# Designing a minibinder against a Campylobacter HugZ family heme oxygenase

The surface that this binder covers is mostly helical, with hydrophobic side chains lying among charged ones. It belongs to a HugZ family heme oxygenase from Campylobacter, and the sequence shown may be one domain of that protein.

Target sequence: MDAKRKAIEHMNSEHIDTLIMLCKHFGAVQNPTNVRLDSIDEDGMDIACDQLLVRVAFLKKAEQNGEGFKTAIIDLMSSLDIKEGIAAVSKDMIDFIDSFNSVLISSLNGDHCVCSYAPVVRDNNDFYILISEVSEHFKSIKENSDKISIMFLEDESKAKTVFARKRASFRSKAIFLDDKKESLFSKFESKFKSESAIKMIKNMSDFHIIKIEINKGRFVKGFGAAYDTDGFEIIQRAHGANPHNNKR

Starting binder, 89 residues: MRRELIRAMMRALERHRDDFGDEDLFERFRRILERALDDDDDDDDDDGSSGDAAAEIEEIIDRASADDDGIPSELAFRLRFYLKMLRWW

Folding the sequences together gives this model.
Amino acid sequence: MDAKRKAIEHMNSEHIDTLIMLCKHFGAVQNPTNVRLDSIDEDGMDIACDQLLVRVAFLKKAEQNGEGFKTAIIDLMSSLDIKEGIAAVSKDMIDFIDSFNSVLISSLNGDHCVCSYAPVVRDNNDFYILISEVSEHFKSIKENSDKISIMFLEDESKAKTVFARKRASFRSKAIFLDDKKESLFSKFESKFKSESAIKMIKNMSDFHIIKIEINKGRFVKGFGAAYDTDGFEIIQRAHGANPHNNKR
Amino acid sequence: MRRELIRAMMRALERHRDDFGDEDLFERFRRILERALDDDDDDDDDDGSSGDAAAEIEEIIDRASADDDGIPSELAFRLRFYLKMLRWW
């Protein structure tokens, strides 16, 4: 009895964040409020949140003493797969990408690299860019359509430091969609409706819509937070090395 | 119990080794936890370094969590959980 009361008091005074996480994980509660541990026994915990009571089972029966409950809670938390990072990183990357009106492009003109940019629209897993046939990158993208990369790079004025600008980059290929320009142009009209030039560009024969299919990529949230991607899927945290580590 | 919690923190830290962009930060956590384990191997009445280690870890987590480029949110959550369990007698 005293051990149960002390466990409940400790969890409610120090571990509300843990109880909230358990309600989300086990009870399918999206935004739990008024969360508290209601009761504990050898088989688990009853967590009150809002008007619900969420039952959370221990991995093994707890000894009904202070150390038994402490061990059972530690074992439960150590066993849980808290996948907050991957889902949150994926959402952060998509939100970051969607904040851009244009994208940086790397392409090849023969043996030399071309650095350029273009207006961009995303539709699900695909990107579309709008470029003029009179520009150098139109030629390079057309001639080496399987050898391009794109990058979304945080504005330097918004970055905490130039050494850790937020960015997403993808190896990509280009697909020319001249026969679909009329049907695809509405995506640009919608996104750029405040730009007076968009209506004029619609009727210009030298502007093309190009589909960009992304492949392997990398998302850098900041220093030490880099992730490898396959398209929009976060695969793994990228390995970072600090080659300037001189300390002892 | 104290030793088991420190070992749990070490395991959590090692699982996230590759999530650190700053190897110096990872090594700082690792050294603090290793010192805390070494102190617990000594005389049971010696309580100095383990208390200092917990406070130092908590301070580093707080600073790293305020920095977007700091510690992974999952690891920070787990380390704070273990630190609070240390306060459970």

All structures and binding outcomes here are computed predictions, and none comes from an assay. Each variant is compared with the parent sequence, meaning the best design so far. Mutations are always in the binder, and target residues are identified as such.

## Phe20Tyr + Glu27His + Phe77Leu

What happens when these three mutations enter the starting binder? The variant scores below the parent sequence. Positions 20 and 27 make no steady contact before or after. Phe77, in the binder's fourth helix, rests against target Asp17, Met21 and Ile82, whereas leucine reaches only Asp17 in a shifted pose. Lost packing is the likeliest cause.

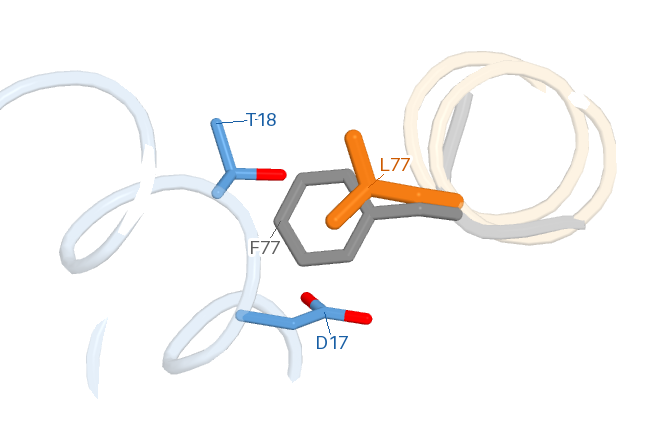
Phe77Leu near target Asp17 and Thr18, with the old side chain gray, the new one orange and target residues blue. Only one of the repeated predictions is pictured each time, with dashes for its possible hydrogen bonds; only those that persist from model to model count as bonds in the text.

## Asp69Arg + Phe77His

Can histidine stand in for phenylalanine, alongside a charge reversal in a loop? This pair is far inferior by the score. No reliable pose emerges, so there are no new contacts to read. Asp69 has no steady partner in the parent sequence, which casts suspicion on the smaller, more polar ring at 77.

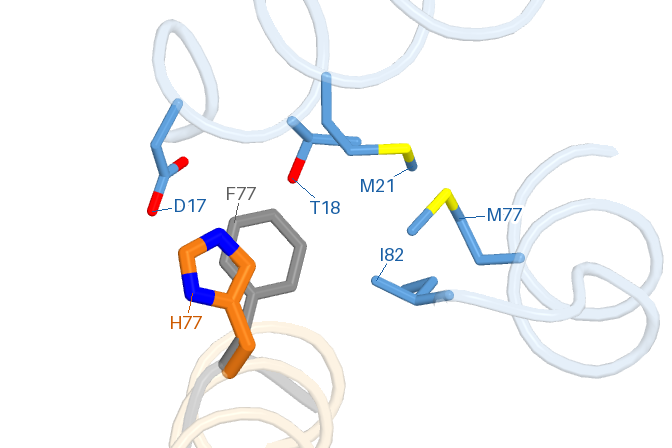
Phe77His laid onto the earlier pose, with target Asp17, Thr18, Met21, Met77 and Ile82.

## Asp24Glu + Lys84Arg

Do two charge-preserving swaps matter? The score is essentially unchanged, and the parent sequence stays. Position 24 remains off the interface. In the fourth helix, Arg84 keeps lysine's salt bridge to target Asp17 and its packing on Glu14, while trading a hydrogen bond to the Glu14 backbone for one involving target His10. Either positive side chain seems acceptable.

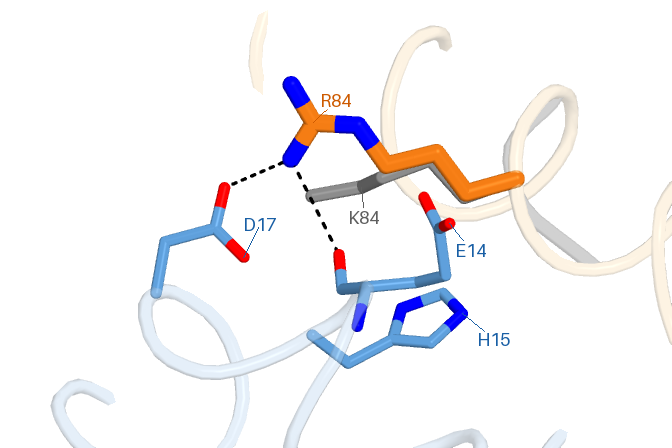
Lys84Arg with target Glu14, His15 and Asp17.

## Lys84Asn

What if the same position becomes short and neutral? This mutation is predicted to impair binding. Asparagine still hydrogen-bonds to the backbone of target Glu14 and touches His15, but the Asp17 salt bridge disappears and the pose shifts. Together with the arginine result, this suggests that a long, positive side chain suits this acidic spot.

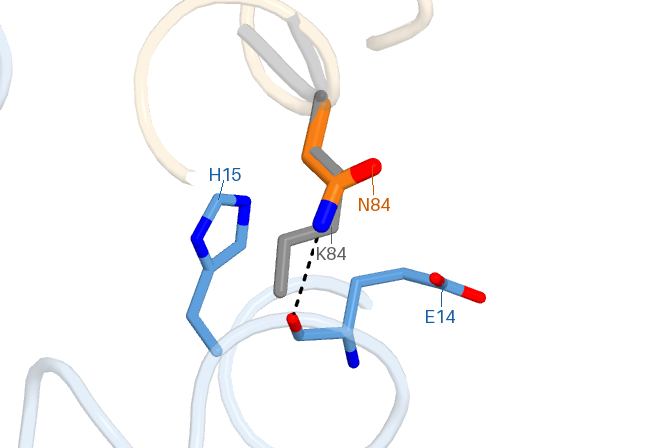
Lys84Asn with target Glu14 and His15.

## Pro72Met + Glu74Ile + Arg78Lys

How does the binder take changes in and just before its fourth helix? The variant is inferior by the score. Position 72 touches nothing steadily. Ile74 removes glutamate's like-charge encounter with target Asp81, but also its packing on Ile82. Lys78 still touches target Ile82, yet gives up arginine's hydrogen bonds to the Met77 and Leu80 backbone. These losses may outweigh the reduced repulsion.

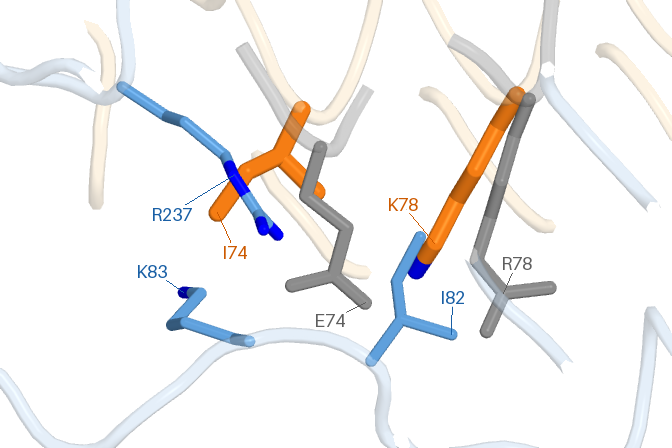
Arg78Lys and Glu74Ile with target Ile82, Lys83 and Arg237.

## Glu23Tyr + Phe77Ile

Would a branched hydrophobe serve at 77, paired with tyrosine at 23? The combination is predicted to destabilize the complex. Neither residue at 23 engages the target. The pose shifts and Ile77 only grazes target Asp17, losing Met21 and Ile82, so hydrophobicity alone appears insufficient.

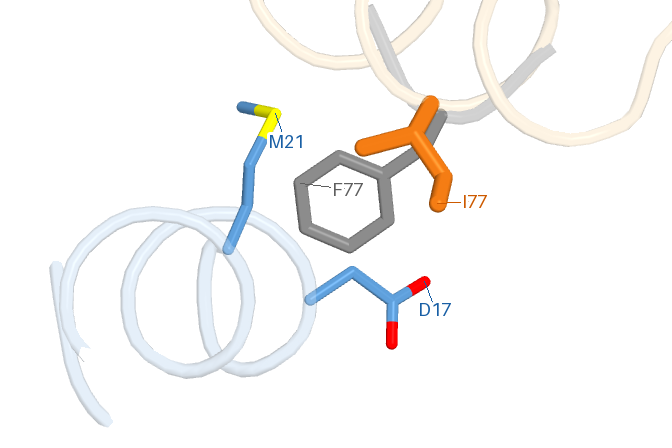
Phe77Ile with target Asp17 and Met21.

## Arg15Tyr + Asp19Val + Asp24Arg

What comes of altering charges in the first two helices? This variant scores below the parent sequence. Tyr15 finds new packing on target Gly85 and Ile86, while 19 and 24 stay out of contact. As the pose moves, however, binder Glu74 and Phe77 lose target Ile82, and binder Asp18 approaches the like-charged target Asp92. No single mutation can be blamed.

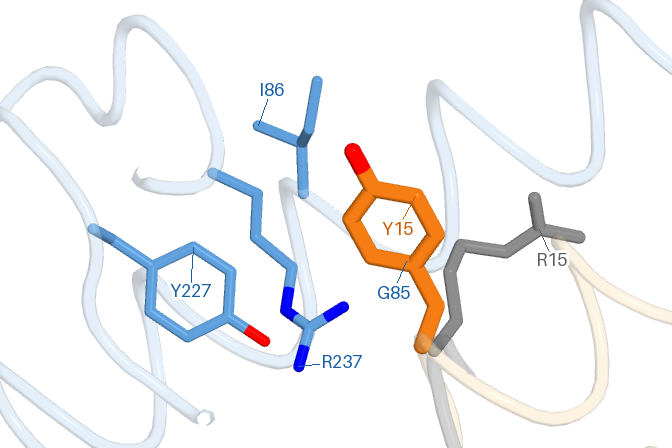
Arg15Tyr with target Gly85, Ile86, Tyr227 and Arg237.

## Glu23Met + Phe77Tyr

Is there room for a hydroxyl at 77, with methionine at 23? The pair is predicted to impair binding greatly. Met23 makes no steady contact. Tyr77 keeps target Asp17 and Met21 and hydrogen-bonds to the backbone of Asp17 and Thr18, but loses Ile82. Accommodating the hydroxyl may displace the helix, since binder Arg78 also loses its bond to the target Met77 backbone.

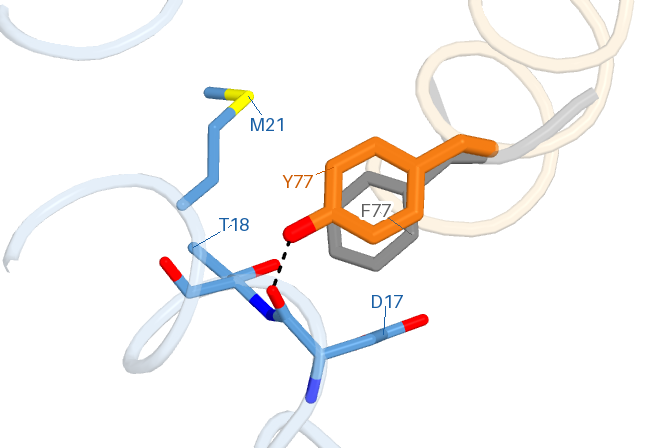
Phe77Tyr with target Asp17, Thr18 and Met21.

## Glu4Arg + Glu74His

What follows from replacing two glutamates? The variant is superior by the score and becomes the parent sequence. Arg4, in the first helix, forms a salt bridge with target Asp75 where glutamate had no partner. His74 makes no steady contact, ending the like-charge encounter with target Asp81. In the shifted pose, binder Arg15 and His16 both engage that aspartate. Better charge matching is a plausible explanation, though the two mutations share the credit.

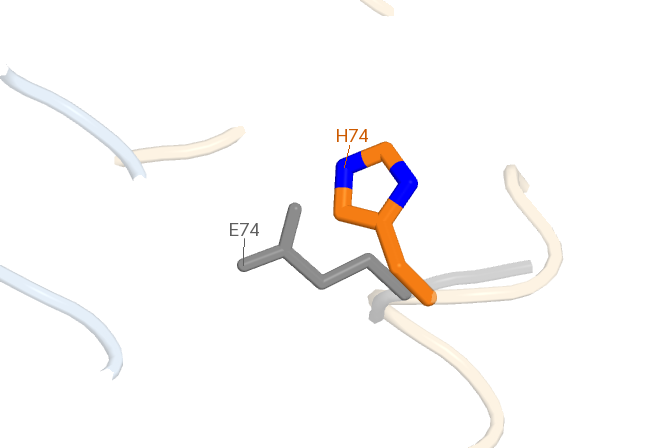
Glu74His, with no target residue close enough to be drawn.

## Arg4Val + Phe77Leu + Trp89Phe

Can three smaller side chains do the same work? They are predicted to destabilize the complex. Val4 forfeits the salt bridge to target Asp75, and the terminal Phe89 brushes target Lys6 instead of resting on Gly66 as tryptophan does. Leu77 retains target Asp17 and Met21 this time, so the cost may lie partly at the chain ends.

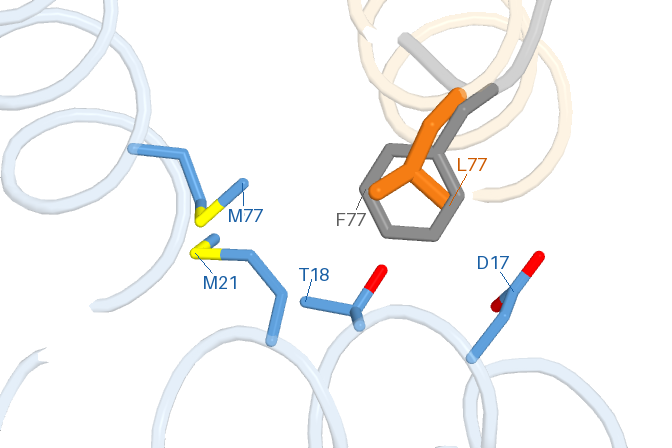
Phe77Leu with target Asp17, Thr18, Met21 and Met77.

## Leu5Ile + Asp18Ile + Met85Arg

How do two isoleucines and an arginine fare? They score far below the parent sequence, and no dependable pose is found. In the parent sequence, Leu5 touches target Ile74, Asp18 skims target Lys221, and Met85 nestles among target His15, Lys70, Ile73 and Ile74. Putting a positive charge in that largely hydrophobic site, beside a lysine, is the most suspect change.

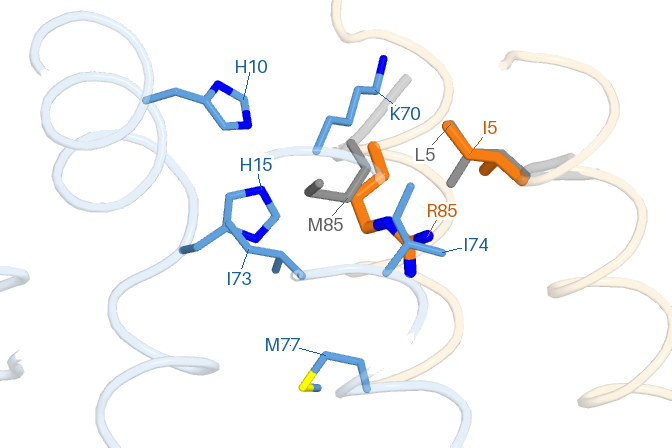
Met85Arg and Leu5Ile laid onto the earlier pose, with target His10, His15, Lys70, Ile73, Ile74 and Met77.

## Arg15Tyr + His74Trp + Arg78Phe

What do three large aromatic side chains bring? The variant is predicted to improve binding, and all three mutations are carried forward. Phe78 exchanges arginine's salt bridges with target Asp81 and Glu84 for broad packing on Met21, Met77, Leu80, Asp81 and Glu84. Trp74 lies on target Glu84 and Gly85, where histidine had no steady hold.

Tyr15 gives up its predecessor's salt bridge to target Asp81, keeps Ile82 and adds Arg237, while binder Arg11 takes over the bridge. Wider nonpolar contact probably outweighs the lost ion pairs. Arg15Tyr also appears in an earlier, inferior variant, so its own contribution is unclear.

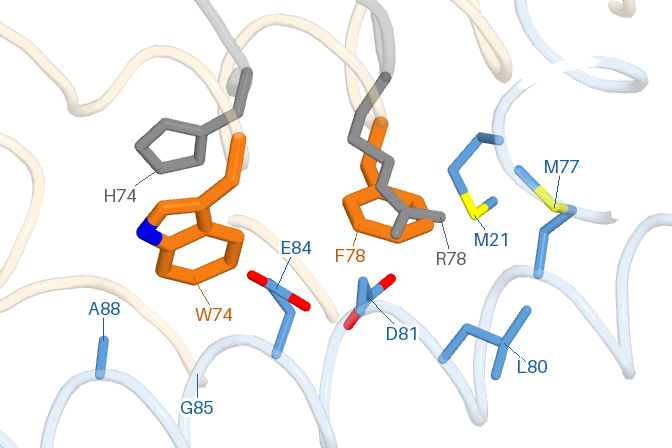
Arg78Phe and His74Trp with target Met21, Met77, Leu80, Asp81, Glu84, Gly85 and Ala88.

## Asp19Ala

What is the effect of trimming one aspartate in the first helix? The variant scores above the parent sequence and replaces it. Asp19 has by now acquired a salt bridge with target Lys221, which alanine abandons, and binder His16 gains packing on target Asp81. These contacts do not clearly explain the gain, though alanine's preference for helices may help.

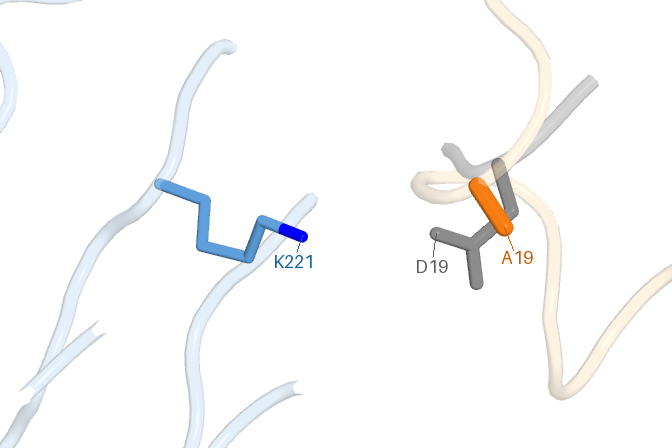
Asp19Ala with target Lys221.

## Met1Ser + Leu5Ala + Tyr15Phe

How does a leaner N-terminal region perform? It is predicted to stabilize the complex, giving a new parent sequence. Ser1 replaces methionine's packing on target Glu67 and Lys70 with backbone hydrogen bonds. Ala5 keeps only a faint touch on target Ile74, and Phe15 holds target Ile82 but loses the bond to Arg237. Binder Arg4 now bonds to target Glu67 and Thr71, and binder Phe81 regains target Ile74. Smaller side chains may let the first helix settle more favorably.

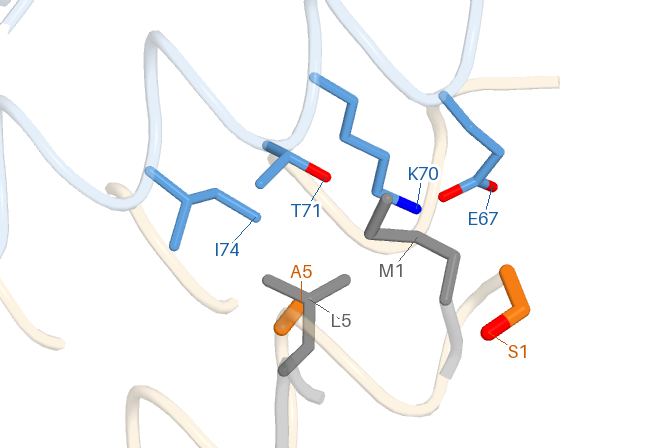
Met1Ser and Leu5Ala with target Glu67, Lys70, Thr71 and Ile74.

## Trp74Met + Phe77Tyr

Does tyrosine at 77 behave differently here, with methionine at 74? The variant is inferior by the score. Met74 loses all of tryptophan's packing on target Glu84, Gly85 and Ala88. Tyr77 keeps its neighbors and adds target Met77 and a hydrogen bond to Thr18, but that apparently cannot make up for the missing indole ring.

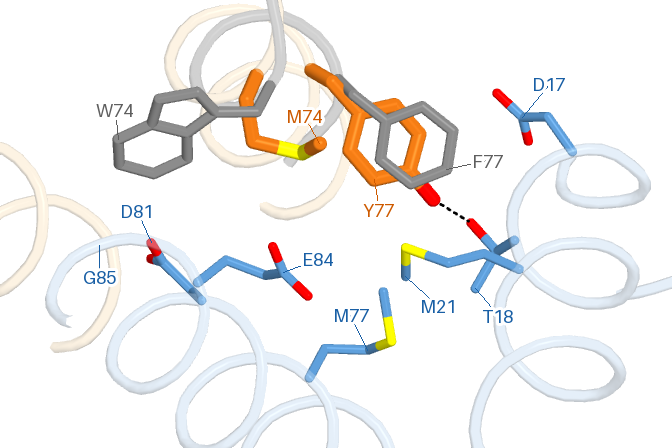
Phe77Tyr and Trp74Met with target Asp17, Thr18, Met21, Met77, Asp81, Glu84 and Gly85.

## Ala5Phe + Trp74Asp + Tyr82His

What if bulk moves from the fourth helix to the first? The variant is predicted to destabilize the complex severely. Phe5 packs against target Glu67, Lys70, Thr71 and Ile74, but the pose shifts and binder Arg4 loses target Glu67. Asp74 makes no steady contact and brings negative charge toward an acidic patch. His82 lacks tyrosine's packing on target Met77 and its hydrogen bonds to Ser78 and Asp81. Any of these could contribute.

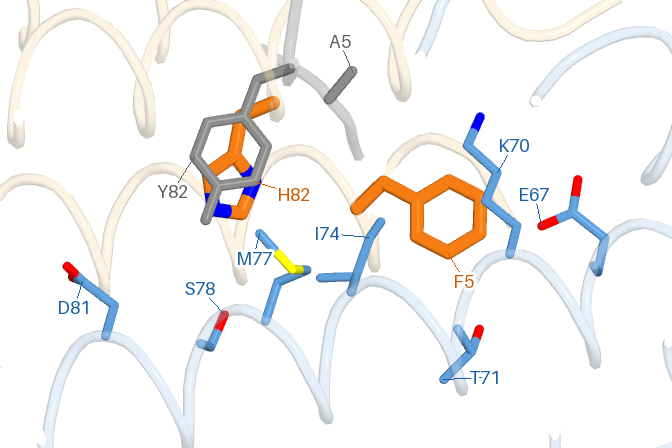
Tyr82His and Ala5Phe with target Glu67, Lys70, Thr71, Ile74, Met77, Ser78 and Asp81.

## Phe77His + Phe78Met

Can the adjacent phenylalanines both be exchanged? The result scores far below the parent sequence. His77 touches only target Asp17, and Met78 only target Asp81. Both lose target Met21, and position 78 also lets go of Met77, Leu80 and Glu84. The two rings seem to cover this hydrophobic patch together.

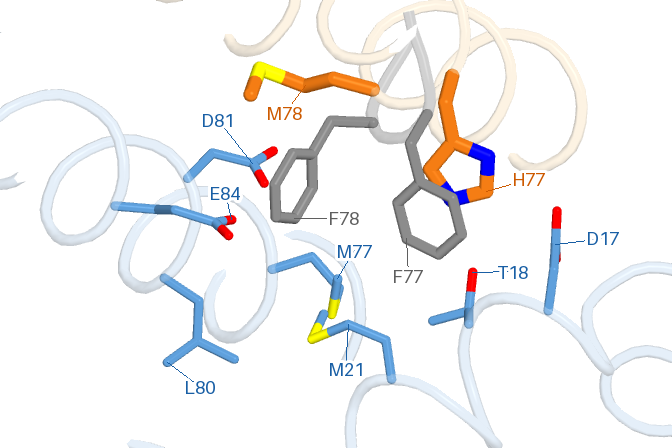
Phe78Met and Phe77His with target Asp17, Thr18, Met21, Met77, Leu80, Asp81 and Glu84.

## What the predictions favor

The best design carries Met1Ser + Glu4Arg + Leu5Ala + Arg15Phe + Asp19Ala + Glu74Trp + Arg78Phe. It scores far above the starting binder, and its interface is modelled with confidence.

Final binder: SRRRAIRAMMRALEFHRDAFGDEDLFERFRRILERALDDDDDDDDDDGSSGDAAAEIEEIIDRASADDDGIPSWLAFFLRFYLKMLRWW

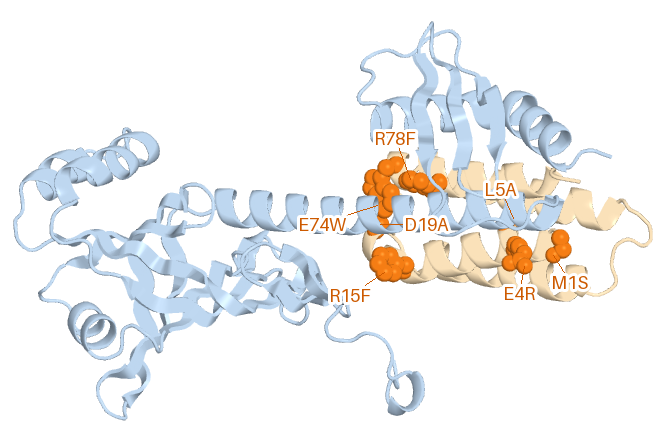
The final complex, with the target pale blue, the binder pale orange and side chains that differ from the start as orange spheres.

The predictions favor an aromatic-rich fourth helix: Trp74 over target Glu84, Gly85 and Ala88, Phe77 and Phe78 around target Met21, and Tyr82 bonding to target Ser78 and Asp81. Binder Phe81 and Met85 cover target His15 and Ile74, and binder Trp88 lies between the target helices bearing His10 and Phe69, although Phe81 and Trp88 are never varied.

Around this core, acidic target residues are best met by positive side chains: lysine or arginine at binder position 84 for Asp17, Arg4 for Glu67, Arg11 for Asp81 and Arg87 for Glu14. Small residues at binder positions 1, 5 and 19 and phenylalanine at 15 complete the favored pattern.

The changes to avoid are replacing Phe77, shrinking the rings at 74, 78 or 82, placing an acid at 74, neutralizing 84 and charging 85. Most of these appear only alongside other mutations, so their individual costs remain inferences.